How does a small helical protein hold on to a surface where greasy and charged side chains lie side by side? That was the problem posed by this site on the enamine deaminase RidA from unclassified Deltaproteobacteria. Its helices and loops offered leucines, phenylalanines and a proline to cover, but among them sat arginines, acids and an asparagine, all costly to take out of water without a partner.

The target sequence: MRKSIGKVYHAGGRMPWGEGAVARGTFVFLSGTTGRDPETDLCPPSMGEQTLMCWDRIKESLEKVGTSCKNIVQRVTYVTDMDEWFSHGLLFQNRWMAKNCPELLDDEPGSALIGVTRLALREMKVEIMVVAVIPE

The starting design, a 70-residue minibinder: SNLEIVEDAIDTFREIIAEADDGDDDDLDEEVEKFFDDSIKAIKKLGSSELLQKFHFEASDLQRRVLKSR

This is the structural model for those sequences.
């Protein structure tokens, strides 16, 4: 079971995160996922492309253990440039979700967005860490 | 007014994303990047983190609504 606590609104606009989630089942705690392409070992140059890579990799990891992105209950996003996140990364994330997991656009997990000086490698612009549930 | 500057930027963004072709991400990358660079610079000159936050979240909400309507 995964259930949203509620949607979040500011100034009448819907926020890209939820208040949180209540869940019952087996929990999956993924390591932070960066935009490094596992085939090339390189990061795409833009934050948006790295964000797409993060989500492709998260989706694959969750599928390996028998769940999917719609079962994500918590998401933390670490970015090296907050303006670039809102102008690029977030918009690419929304497009990825619309195509691959529209449930998360409608019912976002509990979330945090955090600016950092840098990630483990200088070319890394975004890292996403999720907790999901295998419901039952 | 300062609020009108943010509202005009959101209206401009609406026009940009309404013209985007299905499955063609290149238009989004090129035009949106320039739009956001220009808009963020203008809104930062207003000196209000609340207005900048309003711009960022309203732009995301608008995009999400357009994506859901497809």
């Amino acid at each position: 079971m995964r259930k949203s606590i509620g949607k979040v609104y500011h100034a009448g606009g819907r926020m890209p995160w939820g208040e949180g989630a209540v869940a019952r089942g087996t929990f999956v705690f993924l390591s932070g996922t960066t935009g490094r392409d596992p085939e090339t070992d390189l990061c795409p140059p833009s934050m948006g492309e790295q964000t797409l890579m993060c989500w492709d990799r998260i989706k694959e990891s969750l599928e390996k253990v028998g769940t999917s992105c719609k079962n994500i209950v918590q998401r933390v996003t670490y970015v090296t440039d907050m303006d670039e996140w809102f102008s690029h990364g977030l918009l690419f994330q929304n497009r990825w979700m619309a195509k691959n997991c529209p449930e998360l656009l409608d019912d976002e997990p509990g979330s945090a967005l955090i600016g950092v000086t840098r990630l483990a490698l200088r070319e890394m612009k975004v890292e996403i860490m999720v907790v999901a549930v295998i419901p039952e | 007014s300062n609020l009108e500057i943010v509202e005009d930027a959101i209206d401009t963004f609406r026009e940009i994303i309404a013209e985007a072709d299905d499955g063609d991400d290149d238009d989004l990358d090129e035009e949106v990047e320039k739009f956001f660079d220009d808009s963020i610079k203008a809104i930062k000159k207003l000196g209000s983190s609340e207005l900048l936050q309003k711009f960022h979240f309203e732009a995301s909400d608008l995009q999400r609504r357009v994506l859901k309507s497809r």

Every structure and change in binding here was computed; none was measured. Each mutant was compared with the template, meaning the best design up to that point.

## R64->E

We begin on binder helix 3, where R64->E brought a large predicted loss. The arginine had formed a salt bridge with target E108, hydrogen-bonded to the backbone of L105 and rested against N94. Glutamate might have suited the target's nearby R14, but it would also face E108 with a like charge. No reliable binding pose emerged.

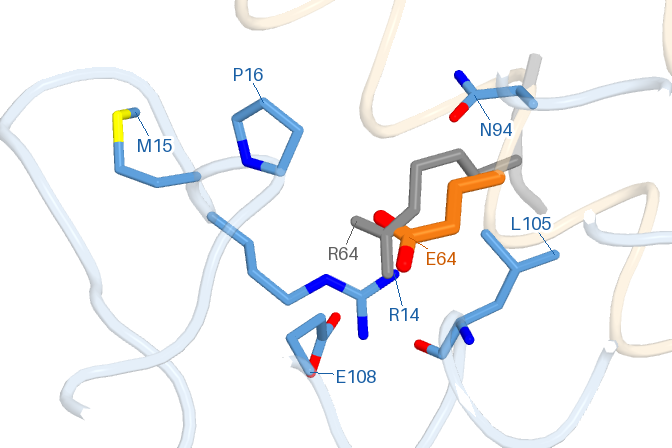
Binder R64->E, with the old side chain gray, the new one orange, and target residues including R14, L105 and E108 blue. In every panel, a dashed line is a polar contact in that particular model; the discussion ignores those that don't recur across predictions.

## K68->R

One turn along, K68->R left predicted binding essentially unchanged and was not kept. Both residues touched target L105 and paired with D106, so either long, positive side chain apparently served.

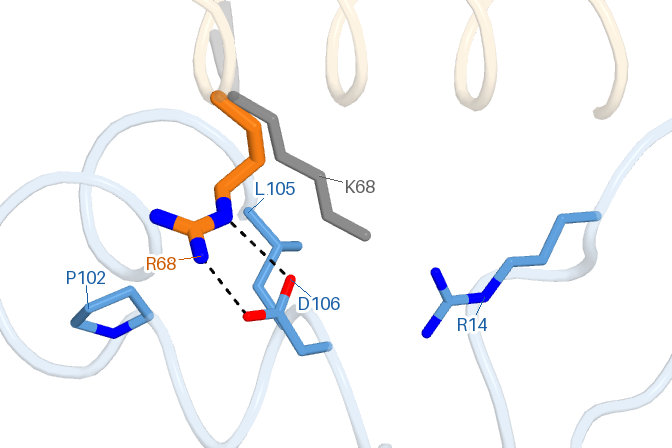
Binder K68->R beside target R14, L105 and D106.

## K54->M, S60->T and Q63->R

Together, K54->M, S60->T and Q63->R on helix 3 underperformed badly in silico. Binder K54 had only grazed the target, whereas S60 and Q63 both hydrogen-bonded to target N94. Disturbing those bonds may explain why the mutant found no convincing pose, but no single mutation could be blamed.

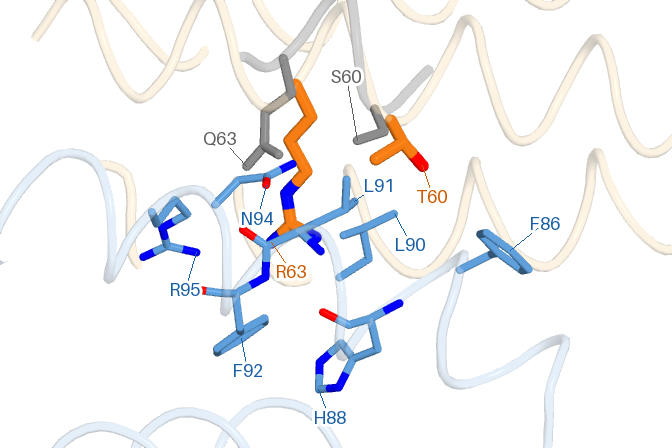
Binder Q63->R and S60->T, laid onto the earlier pose, near target L90, L91 and N94.

## L67->E

A large predicted loss followed L67->E, late in helix 3. Leucine had nestled against target N94, R95 and A98; the mutant could not be placed with confidence. Despite that neighboring arginine, the patch seemed to prefer hydrocarbon to an acid.

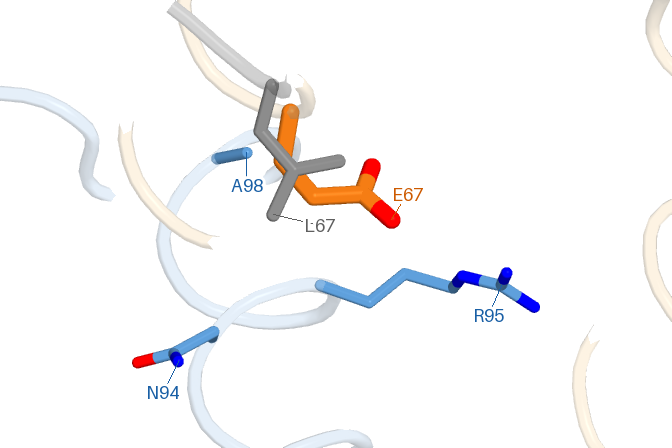
Binder L67->E with target N94, R95 and A98.

## F13->E

On helix 1, F13->E underperformed by a wide margin in silico. The phenylalanine had barely brushed target L91, so contacts did not explain why the pose became uncertain. Perhaps the ring supported the binder's own core.

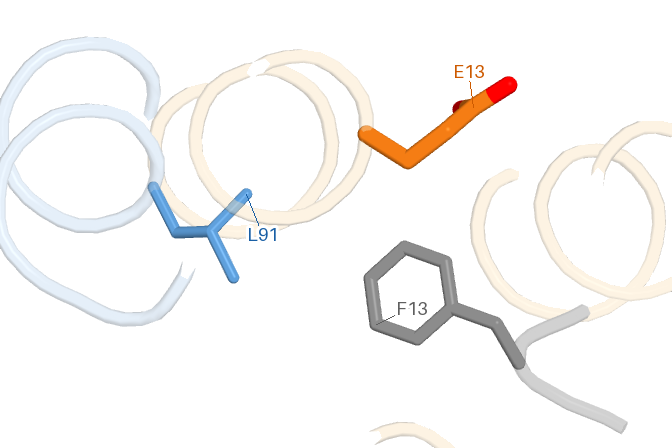
Binder F13->E, laid onto the earlier pose, near target L91.

## F36->K

On helix 2, F36->K made no appreciable predicted difference, and the template stayed. Lysine lay against target S87 and L91, as the ring had, and added a hydrogen bond to the backbone of F86. Its long carbon chain may have stood in for the ring.

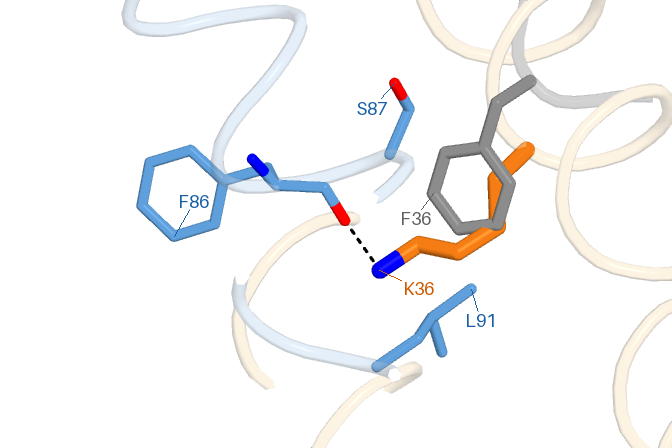
Binder F36->K against target F86, S87 and L91.

## S60->N

Back on helix 3, S60->N gave a predicted gain and became the template. Like serine, asparagine touched target L90 and hydrogen-bonded to N94, but it also reached target P16, which binder F57 released. The longer polar side chain plausibly helped by spanning the target's helix and loop.

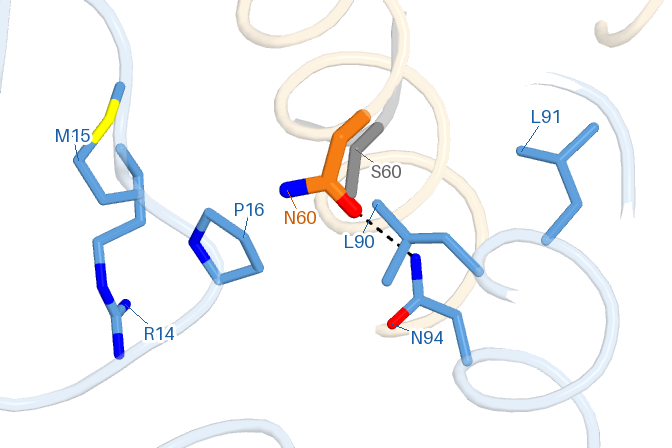
Binder S60->N among target P16, L90 and N94.

## L67->W

With L67->W came a large predicted loss. Leucine's fit against target N94, R95 and A98 gave way to no dependable pose. Tryptophan was probably too bulky, suggesting that hydrophobicity alone was not enough here.

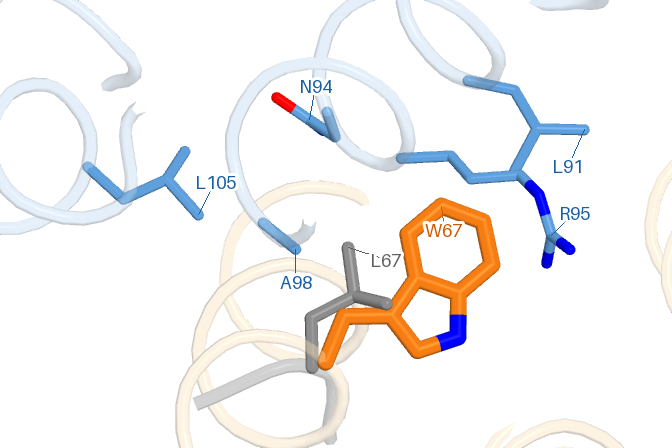
Binder L67->W near target N94, R95, A98 and L105.

## Q63->L

The helix 3 mutant Q63->L severely underperformed in silico. Glutamine had hydrogen-bonded to both target N94 and the backbone of L91. Leucine, though similar in size, could make neither bond, a likely reason that no trustworthy complex appeared.

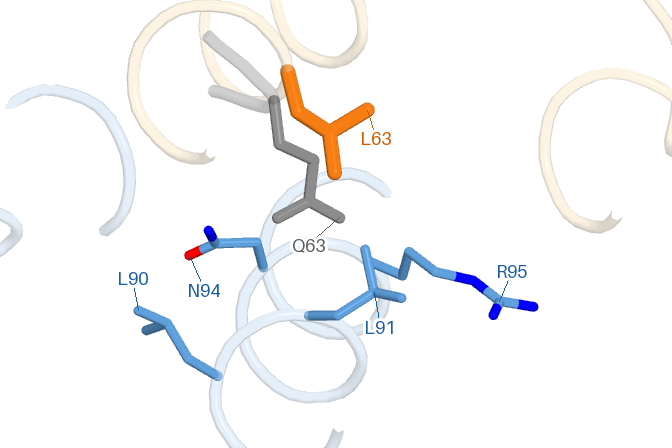
Binder Q63->L facing target L91 and N94.

## H56->F

Earlier in that helix, H56->F outperformed the template in silico and was carried forward. Histidine had leaned on target F86; phenylalanine touched both F86 and D83, while binder Q53 also met target F86. A less polar ring presumably made a better partner for that aromatic surface.

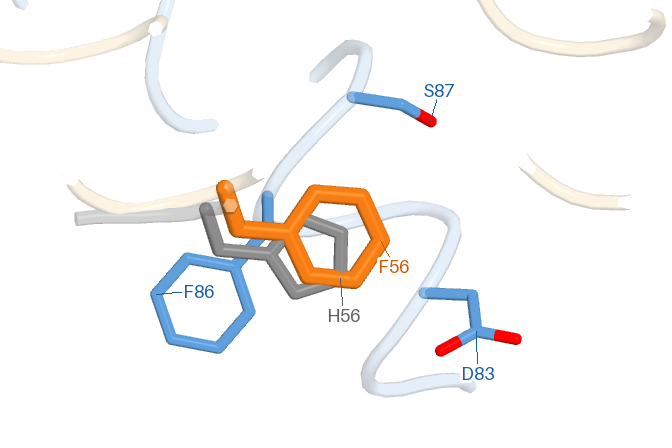
Binder H56->F beside target D83, F86 and S87.

## I17->L, L46->K and D61->W

Combining I17->L, L46->K and D61->W produced a predicted gain, and all three entered the template. Positions 17, on helix 1, and 46, in a loop, had no lasting target contact before or after. On helix 3, D61 had touched target G13 and hydrogen-bonded to the backbone of R14. Tryptophan also bonded to that backbone, while spreading across R14, M15 and P16.

Notice that the pose shifted too. Helix 2 gave up contacts through D29 and F36, while helix 1 brought I5 against target D83, and A9 and T12 to target S87.

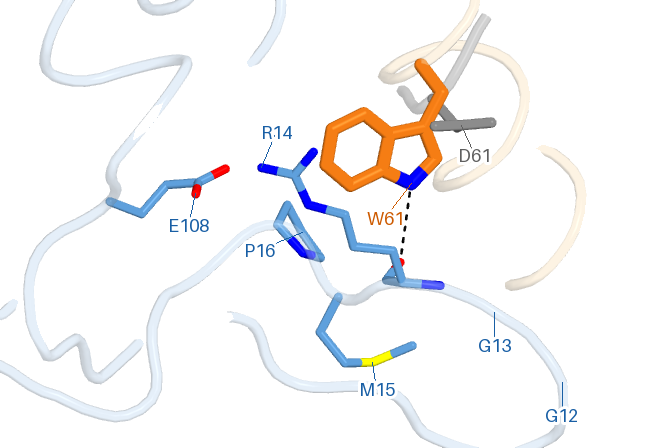
Binder D61->W along target G13, R14, M15 and P16.

## W61->D

The reversal W61->D, with L17 and K46 still present, gave a predicted loss. Aspartate scarcely reached target R14, and the pose shifted back toward helix 2. This isolated a contribution from tryptophan, probably its broad ring covering the target loop, and W61 stayed.

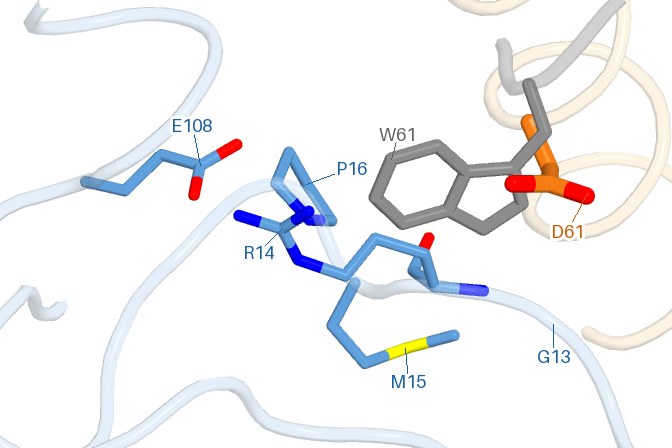
Binder W61->D by target R14, M15 and P16.

## F56->K

For F56->K, the predicted loss was large. The ring had by now been resting on target F86 and S87. Lysine still touched F86 and even formed a salt bridge with D83, but the binder moved and shed helix 1 contacts. An ion pair apparently could not replace aromatic packing.

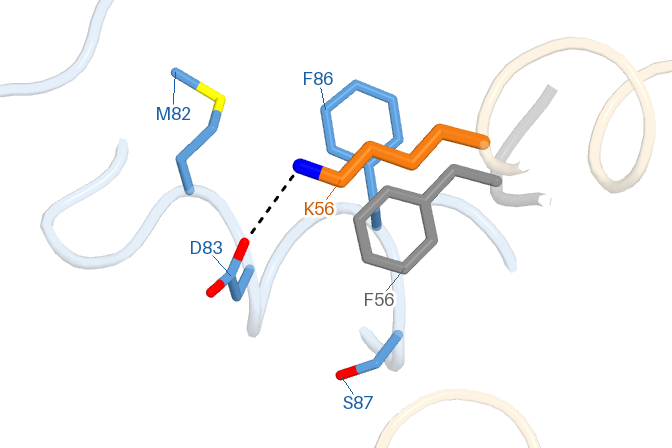
Binder F56->K with target D83, F86 and S87.

## L67->I

The isomer swap L67->I underperformed in silico. Both side chains touched target N94 and A98, but binder R64 lost its hydrogen bond to target N94. Branching closer to the backbone may have disturbed the local fit, though less than charge or bulk had.

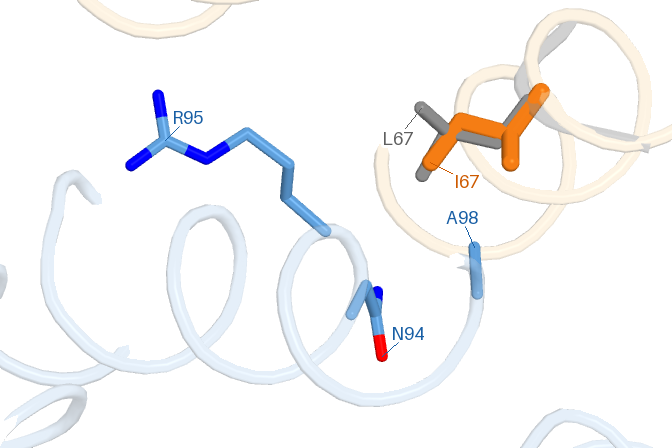
Binder L67->I against target N94, R95 and A98.

## A9->Y, T12->V and F56->I

The mutant carrying A9->Y, T12->V and F56->I showed a large predicted loss. On helix 1, A9 had touched target S87, while T12 had bonded to the S87 backbone and contacted H88, L91 and F92. Neither replacement held on in the shifted pose, and binder I56 retained only target F86. Crowding, a missing hydroxyl or the lost ring could each have contributed.

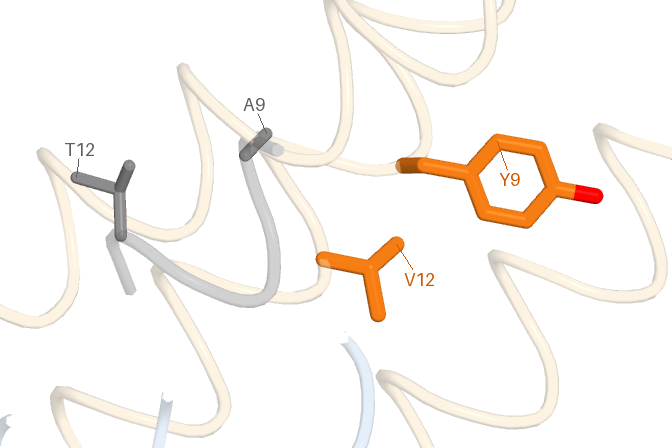
Binder T12->V and A9->Y, with the old binder laid onto the new pose.

## I16->A, E19->Y and F57->L

Made together, I16->A, E19->Y and F57->L greatly underperformed in silico. On helix 1, I16 had covered target L91, F92 and R95, and E19 had paired with that arginine. Both positions disengaged as the pose moved. On helix 3, L57 kept target M15 and P16 but lost F86. Reduced packing and the missing salt bridge were plausible causes, though inseparable here.

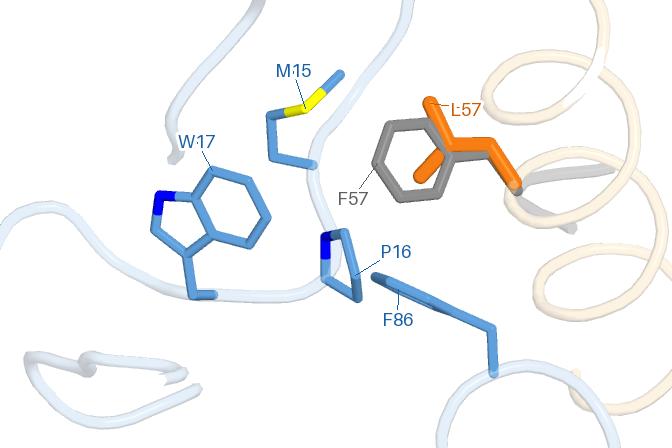
Binder F57->L near target M15, P16, W17 and F86.

## The design and its lessons

The best design overall: SNLEIVEDAIDTFREILAEADDGDDDDLDEEVEKFFDDSIKAIKKKGSSELLQKFFFEANWLQRRVLKSR

It carried I17->L, L46->K, H56->F, S60->N and D61->W, and far outperformed the start in silico, with a confidently modelled interface.

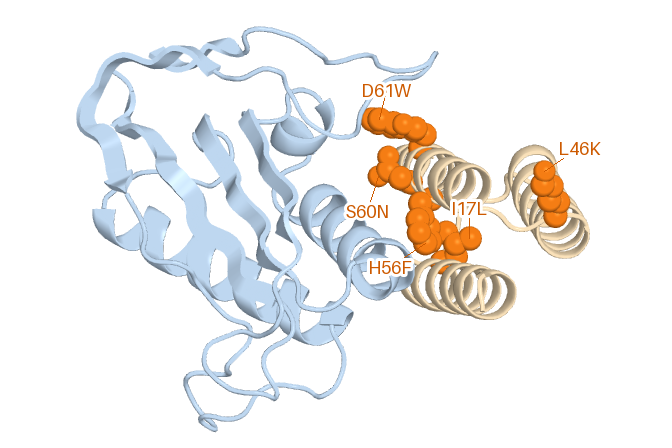
The final complex, with the target pale blue, the binder pale orange and side chains that differ from the start as orange spheres.

So what did this target want? The predictions favored a binder helix 3 with aromatic residues beside a polar center. F56 covered target F86, W61 covered the target loop from R14 to P16, and F57, never changed alone, touched both. The amides N60 and Q63 hydrogen-bonded to target N94, R64 paired with target E108, and leucine fitted best of the residues tried at 67.

Helix 1 added a small A9, a hydrogen-bonding T12, a hydrophobic I16 and an acidic E19, though these were tested only in groups. The predictions disfavored acids at binder positions 13, 61, 64 and 67, lysine at 56, leucine at 63, and extra bulk or altered branching at 67.